Biochemist: The surface this minibinder covers is a patch of helices and loops on a putative intracellular protease/amidase from Phytoplasma.

The target sequence is: MKGLLVLYDGFEDCEALVTRALLKRINLPLNTATPNSSLEVVSSSGLQVKADYHFSKMDPSNYDFLVIPGGPYVAQIIEKETFLLELIQKFVFSNKIIGAICAAPMFLGKLDLLKEHSFTCFPNCQHFILGSYLPDKKAVISGNFVTSRSPITVFDFVFTLVEKLKGESTALAFQRSLNV

The 93-residue starting binder is: SELEELAREIEEEFKRYLRRLLRKYGLYGEGDVRFMARAFIRFLRKGASVDDFVDFFKYFIHGGAIELNIPRYDIRRLRRFLMRHARRYYAAR

The predicted pose of the binder on its target:
Amino acid sequence: MKGLLVLYDGFEDCEALVTRALLKRINLPLNTATPNSSLEVVSSSGLQVKADYHFSKMDPSNYDFLVIPGGPYVAQIIEKETFLLELIQKFVFSNKIIGAICAAPMFLGKLDLLKEHSFTCFPNCQHFILGSYLPDKKAVISGNFVTSRSPITVFDFVFTLVEKLKGESTALAFQRSLNV
Amino acid sequence: SELEELAREIEEEFKRYLRRLLRKYGLYGEGDVRFMARAFIRFLRKGASVDDFVDFFKYFIHGGAIELNIPRYDIRRLRRFLMRHARRYYAAR
């Protein structure tokens, strides 16, 4: 089982990199994809990373789940972005899990995917999202969607993803392995 | 409707304000201007506070970083501008 992590310039470092690092430890590796032709991506804090694939060189059918980090980039691209929206729809049609954290649930909201679902997000992003907003939850499972609030809740996001993908007992064992 | 016309007027006034403000500090992007102005109208329609919008603005325009590229005085002026228009909108609703 492997997932896909999308990386745009301005991605939130903690949300993307902690998720990738911790999921690798539980054998849920994330390959990274970007629209940047050079594969070079700059985080919101200025860290340069190199993605594994350009969007055009990546086959969504090879991945079991999708992870979308937040960051200020969401506001920059959401009005004109089409490829990520199409990618989300492919994962939805294939009944695959989608994790979205912080501002990233706004992409799911743009597609009206959360209308019949509970969710959480970064404060005030809920104004762009039809659905049952749970402001006090650190992470929410609803159907095939896993949502979370902020960089500080990234650990809740990871453990909830592991719970959804591998089950509660595996998620608890993983937490113990990290000395929690 | 009259409310829709007022909303479009407020959106255009806010775009003009944002262009001046963001250009002053080297943060100008027309996409950001359009998005933020539409976002303010959405906040008004949802009954969200101006303070909630200012927090949203600061997150997305400041790049999510702690570094403040816009002085506090100019943020307070922005808040007053937005409050005036929010009052116009609510009076017409």
């Amino acid at each position: 089982m492997k997932g896909l992590l999308v990386l745009y310039d301005g991605f939130e470092d903690c949300e993307a990199l902690v998720t990738r690092a911790l999921l690798k430890r539980i054998n849920l590796p994330l390959n990274t994809a970007t629209p940047n032709s050079s594969l070079e991506v700059v985080s919101s804090s200025g860290l340069q990373v190199k993605a594994d694939y350009h969007f055009s060189k990546m086959d969504p059918s090879n991945y079991d789940f999708l992870v979308i980090p937040g960051g200020p980039y969401v506001a920059q691209i959401i009005e004109k972005e089409t490829f990520l929206l199409e990618l989300i729809q492919k994962f939805v049609f294939s009944n695959k899990i989608i994790g979205a954290i912080c501002a990233a649930p706004m992409f799911l909201g743009k597609l009206d995917l959360l209308k019949e679902h509970s969710f959480t997000c970064f404060p005030n992003c809920q104004h762009f999202i039809l659905g049952s907003y749970l402001p006090d939850k650190k992470a929410v499972i609803s159907g095939n969607f896993v949502t979370s609030r902020s960089p500080i809740t990234v650990f809740d996001f990871v453990f909830t993803l592991v719970e959804k993908l591998k089950g509660e007992s595996t998620a608890l064992a993983f937490q113990r392995s990290l000395n929690v | 409707s009259e409310l829709e016309e007022l909303a479009r007027e407020i959106e255009e006034e806010f775009k003009r304000y944002l262009r001046r403000l963001l250009r002053k500090y080297g943060l100008y992007g027309e996409g950001d201007v359009r998005f933020m102005a539409r976002a303010f109208i959405r906040f008004l329609r949802k009954g969200a506070s101006v303070d909630d919008f200012v927090d949203f603005f600061k997150y997305f325009i400041h790049g999510g970083a702690i570094e403040l590229n816009i002085p506090r005085y100019d943020i307070r002026r922005l808040r007053r501008f937005l409050m005036r228009h929010a009052r116009r909108y609510y009076a017409a609703r």

How do they meet?

Structural biologist: The binder's second and third helices lie across target residues that include G71, P72, A75, E79, F122, N124, H127 and F128. All the structures and binding changes here are computed predictions, not laboratory measurements. Each variant is compared with the parent sequence, meaning the best design so far.

Biochemist: I can only afford variants that improve binding. Does D52->Y in the binder qualify?

Structural biologist: It doesn't; predicted binding goes down. D52, in the third helix, rests against the target's N124 and shares a backbone hydrogen bond with it. With tyrosine, the binder cannot be placed reliably, so crowding by the larger ring is only a guess.

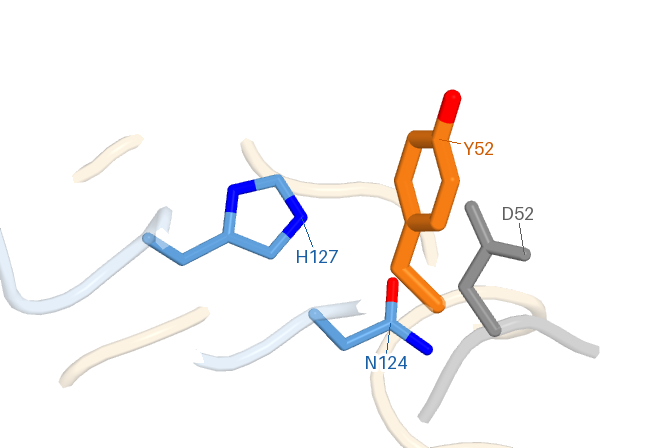
D52->Y beside target N124 and H127, with the old side chain gray, the new one orange and target residues blue. These views use one predicted model apiece and draw its polar contacts as dashes; the text goes by what most predictions agree on, which may be fewer bonds.

Biochemist: Does R38->H make the association less stable?

Structural biologist: No, predicted stability is about the same. R38, in the binder's second helix, forms a salt bridge with the target's E79, while the shorter, mostly neutral histidine finds no lasting partner. The bridge apparently adds little here. The parent sequence stays as it is.

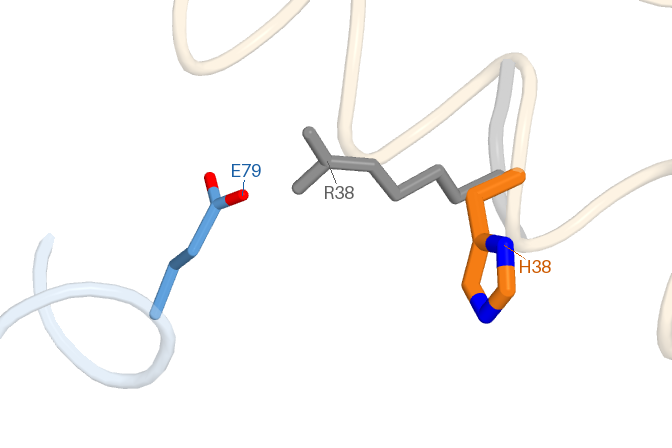
R38->H with the target's E79.

Biochemist: Is the interaction likely to be reinforced by F35->I?

Structural biologist: No, it is predicted to be undermined. From the second helix, F35 nestles against target A75, I78, E79 and F128. The isoleucine variant has no dependable modelled position, but a shorter, branched side chain may be unable to span that largely nonpolar patch.

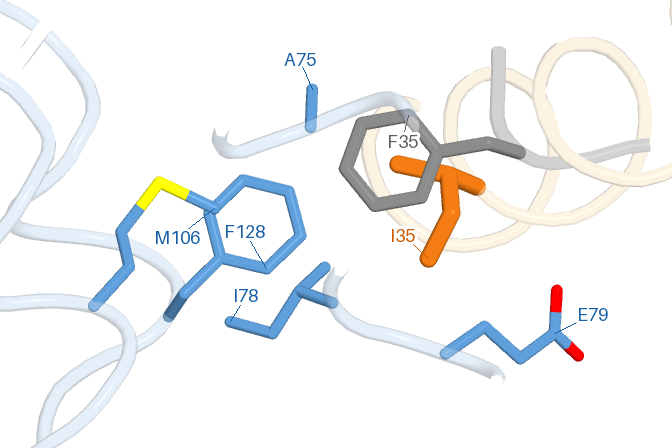
F35->I among target A75, I78, E79, M106 and F128.

Biochemist: Would A48->N earn a place in my budget?

Structural biologist: It wouldn't; computed binding falls. A48 sits in a binder loop against the target's H127. How the variant docks is uncertain, though a polar amide may be a poor substitute for a methyl group beside that ring.

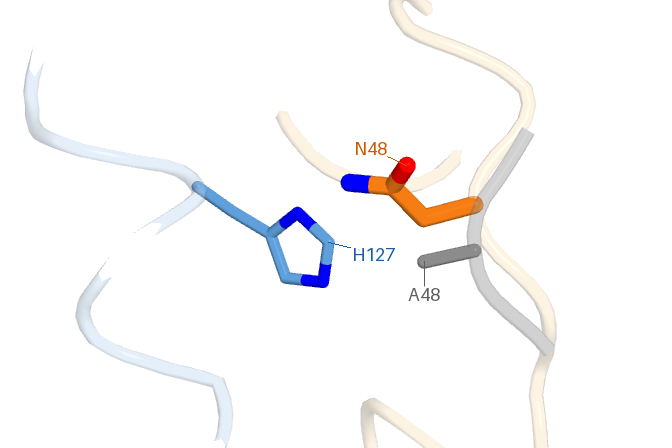
A48->N next to the target's H127.

Biochemist: Does F60->M destabilize the complex?

Structural biologist: Yes, the modelled association becomes less stable. F60, in the third helix, fits against target P72, A75, A103 and C125. Methionine is also hydrophobic, but its flexible chain may fill that space less well. Its contacts are too uncertain to describe.

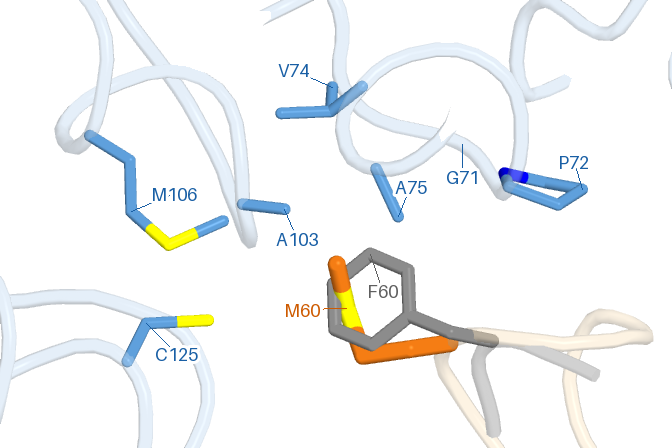
F60->M with target residues including P72, A75, A103 and C125.

Biochemist: Is F60->W likely to strengthen the interaction?

Structural biologist: No, it is expected to weaken it. Tryptophan keeps an aromatic face but might be too bulky for phenylalanine's place by target P72, A75 and A103. That is tentative, since no trustworthy arrangement emerges for this variant.

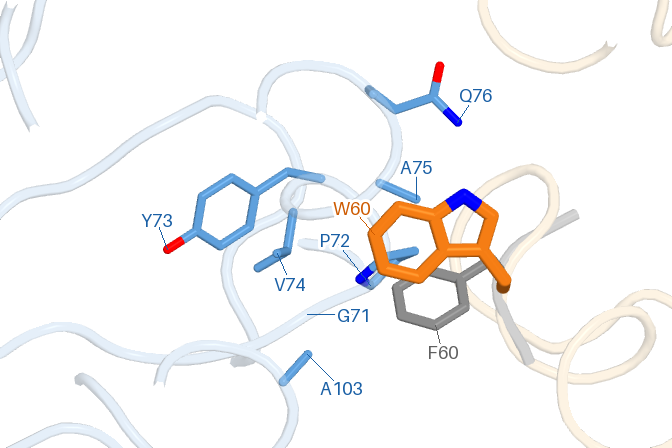
F60->W laid onto the parent sequence's pose, near target P72, A75 and A103.

Biochemist: Does D32->L qualify as an improvement?

Structural biologist: It does; predicted binding goes up by a large margin. D32, in the second helix, hydrogen-bonds to the target's Q76, whereas leucine only grazes target A75 and Q76. Meanwhile, the binder's F60 trades target C125 for M106. Such light contacts hardly explain the gain; perhaps removing a charge that is costly to shield from water helps. L32 joins the parent sequence.

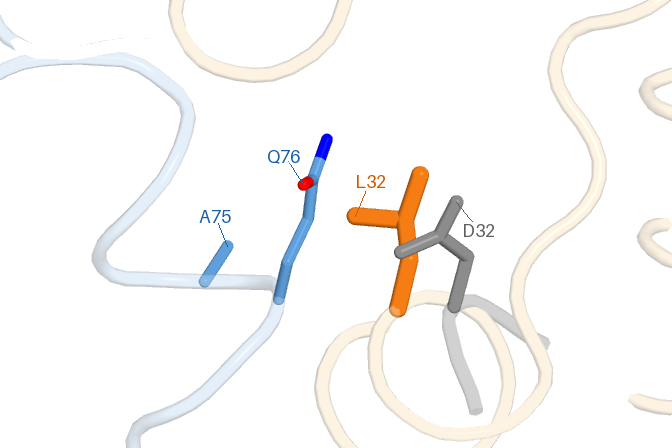
D32->L beside target A75 and Q76.

Biochemist: With that in place, does Y59->S make the association less stable?

Structural biologist: Yes, far less stable in the prediction. Y59, in the third helix, now lies against target G71, C102, A103 and F122 and hydrogen-bonds to the G71 backbone. Serine keeps only F122, probably leaving a gap. Elsewhere, binder K46 gains a hydrogen bond to the target's H127 backbone, and binder D52 loses its bond with N124.

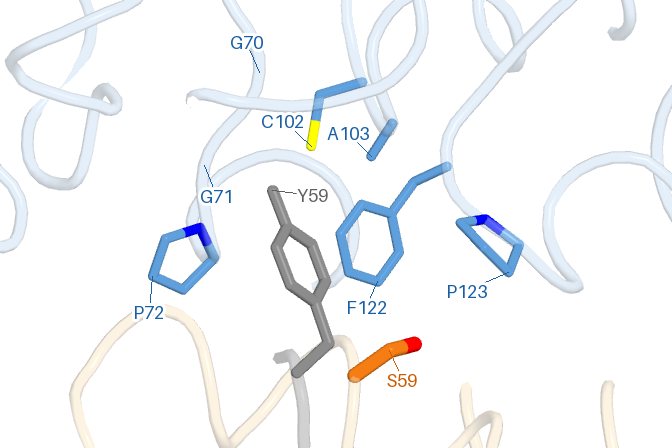
Y59->S with target residues including G71, C102, A103 and F122.

Biochemist: Could F60->M reinforce the interaction now that the parent sequence carries L32?

Structural biologist: No, the predicted interaction is again weaker. Methionine keeps target A75, A103 and M106 but misses P72, and binder F43 parts from the target's F128. This suggests that the ring's breadth matters.

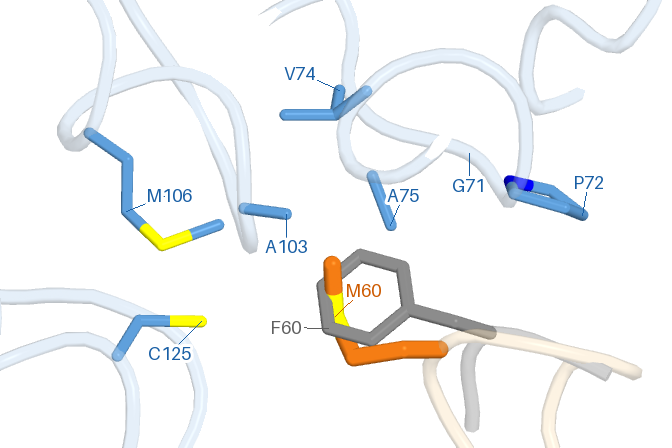
F60->M in the L32 binder, near target P72, A75, A103 and M106.

Biochemist: Is Y59->F worth paying for?

Structural biologist: Not as an improvement; computed binding is flat. Phenylalanine retains target C102 and F122 while giving up A103 and G71, hydrogen bond included. The ring therefore seems to matter more than the hydroxyl. The parent sequence keeps tyrosine.

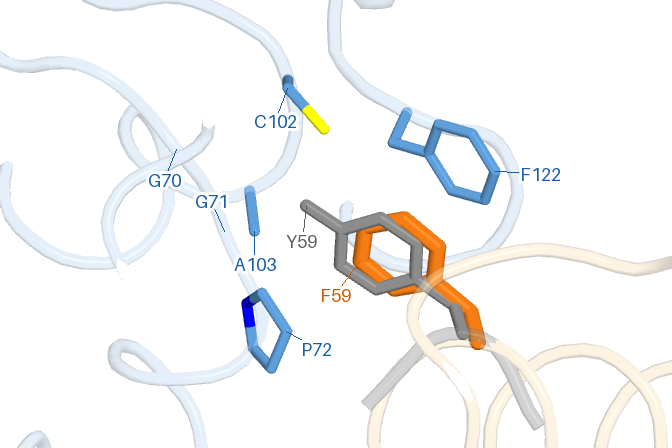
Y59->F near target G71, C102, A103 and F122.

Biochemist: Does Y59->R loosen the association?

Structural biologist: Yes, predicted stability drops sharply. Of tyrosine's target partners, arginine holds only F122. The binder also loses the contacts of F35 with target E79 and F60 with target P72, plus D52's backbone hydrogen bond with N124. A flexible, charged chain apparently cannot replace an aromatic ring on this mostly nonpolar surface.

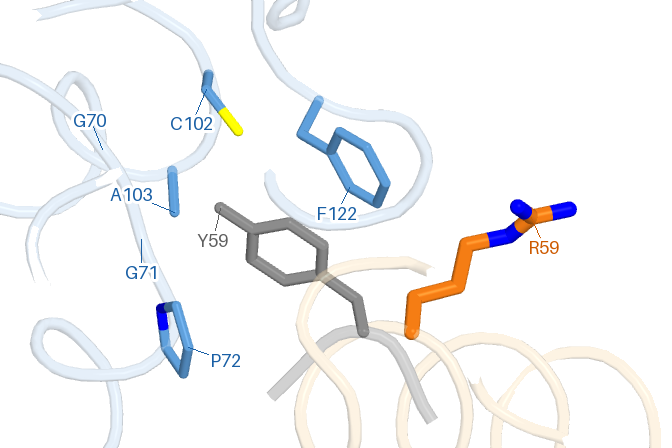
Y59->R with target G71, P72, C102, A103 and F122.

Biochemist: Is the interaction likely to be reinforced by G29->N?

Structural biologist: Yes, it is predicted to be reinforced. G29, in a binder loop, makes no consistent contact, but asparagine reaches the target's Q76. An amide plausibly suits that polar neighbour and extends the interface. N29 is carried forward with L32.

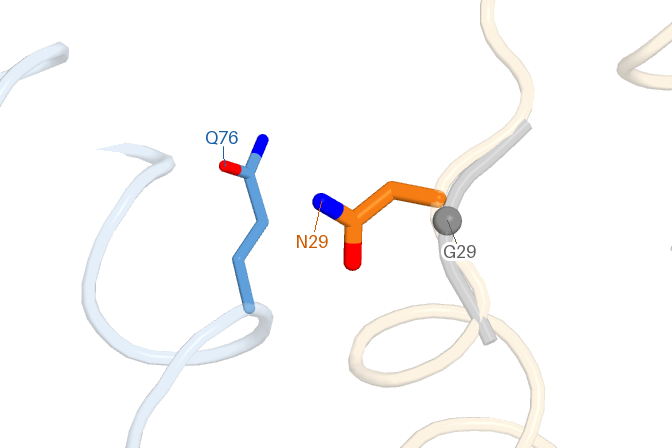
G29->N beside the target's Q76.

Biochemist: Does A48->V make the cut?

Structural biologist: It does; modelled binding goes up. In the current parent sequence, alanine merely brushes the target's H127, while valine settles against it. Since asparagine fared worse here in the starting binder, the benefit probably comes from nonpolar bulk rather than size alone. V48 enters the parent sequence.

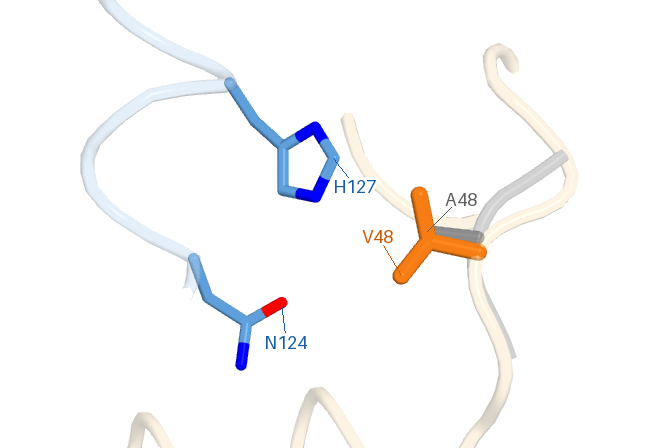
A48->V near target N124 and H127.

Biochemist: Does F60->V leave the complex less stable?

Structural biologist: Yes, the expected loss is large. Phenylalanine meets target P72, A75, A103 and M106, but valine scarcely reaches P72. Neighbouring binder Y59 loses its packing and hydrogen bond with target G71, and binder R42 loses its hydrogen bond to the target's H127 backbone. Underfilling this site seems to unsettle other parts of the interface.

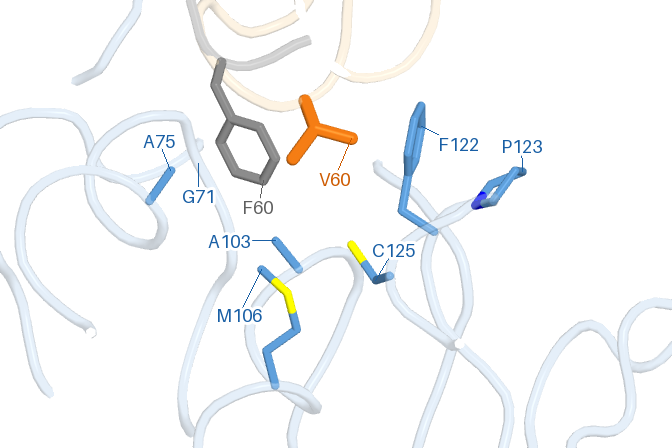
F60->V with target residues including G71, A75, A103 and M106.

Biochemist: Would A39->F strengthen the interaction?

Structural biologist: No, the prediction is that it weakens. A39, in the second helix, touches the target's F128, and phenylalanine adds H127. However, binder F43 and F56 both lose F128, and binder R42 shifts its hydrogen bond from the backbone of H127 to that of F128. The new ring appears to displace useful neighbours.

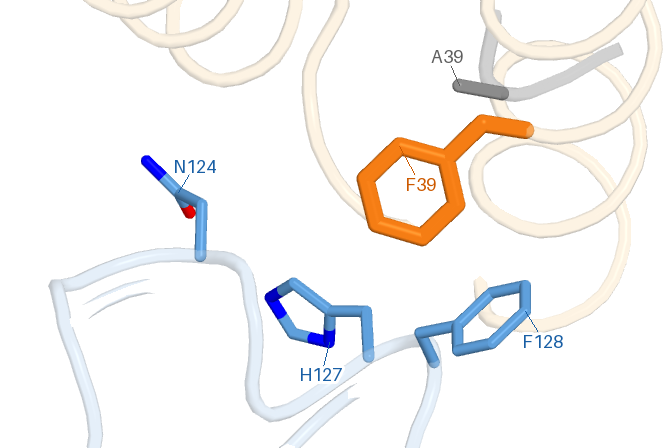
A39->F beside target N124, H127 and F128.

Biochemist: Does R34->N qualify for my budget?

Structural biologist: It doesn't; predicted binding is essentially unchanged. R34, in the second helix, puts a positive charge near the target's K80. Asparagine removes that pairing and lightly touches target E79. The repulsion may be mild, perhaps screened by water, and R34 stays.

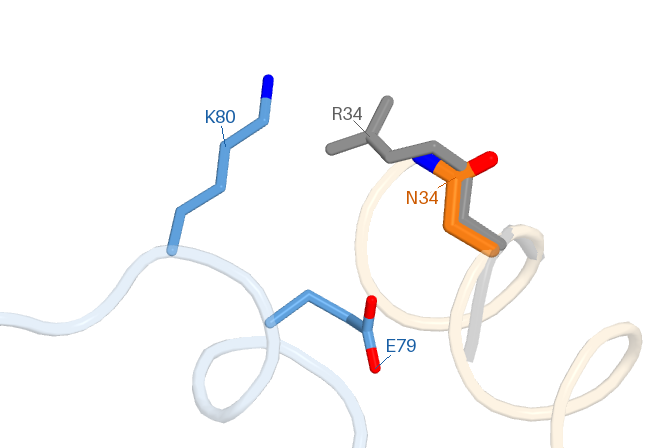
R34->N near target E79 and K80.

Biochemist: Does F60->L make the association less stable?

Structural biologist: Yes, computed stability falls. Leucine keeps target A75 but loses P72, A103 and M106, and binder Y59 no longer touches or hydrogen-bonds to target G71. Hydrophobicity without phenylalanine's shape seems insufficient.

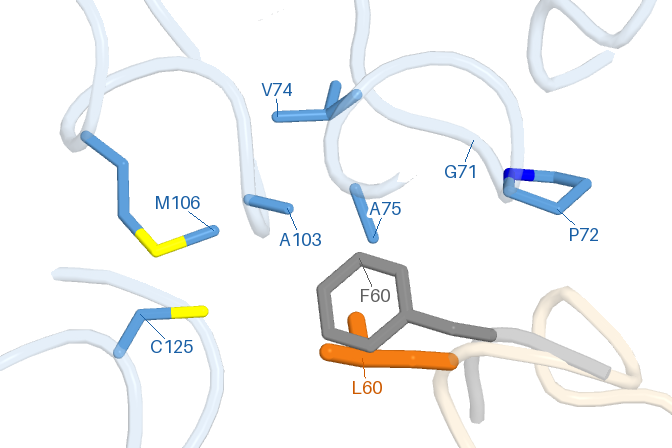
F60->L among target G71, P72, A75, A103 and M106.

Biochemist: Which design comes out best overall?

Structural biologist: The one combining G29->N, D32->L and A48->V. It is predicted to bind far better than the start, with a confidently modelled interface.

Its sequence is: SELEELAREIEEEFKRYLRRLLRKYGLYNEGLVRFMARAFIRFLRKGVSVDDFVDFFKYFIHGGAIELNIPRYDIRRLRRFLMRHARRYYAAR

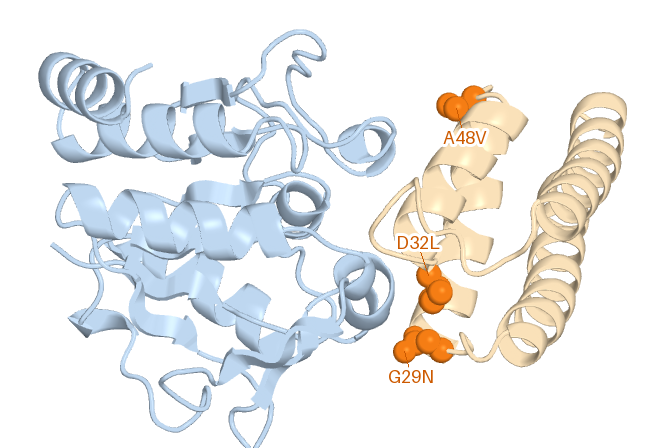
The whole final complex, with the target pale blue, the binder pale orange and side chains that differ from the start as orange spheres.

Biochemist: So what does this target want from a binder?

Structural biologist: The predictions favor a well-fitted aromatic core. Binder F35 covers target A75, I78, E79, M106 and F128, and binder F60 meets target P72, A75, A103 and M106. Position 59 takes tyrosine or phenylalanine against target C102 and F122. A small residue at binder position 39 seems to leave room for F43 and F56 on the target's F128.

Around that core, they favor leucine over aspartate at binder position 32, asparagine at 29 beside target Q76, and valine at 48 against target H127. Replacing either arginine at 34 or 38 makes little predicted difference in the variants tried. The binder changes they argue against are isoleucine at 35, serine or arginine at 59, aliphatic residues or tryptophan at 60, large rings at 39 or 52, and asparagine at 48.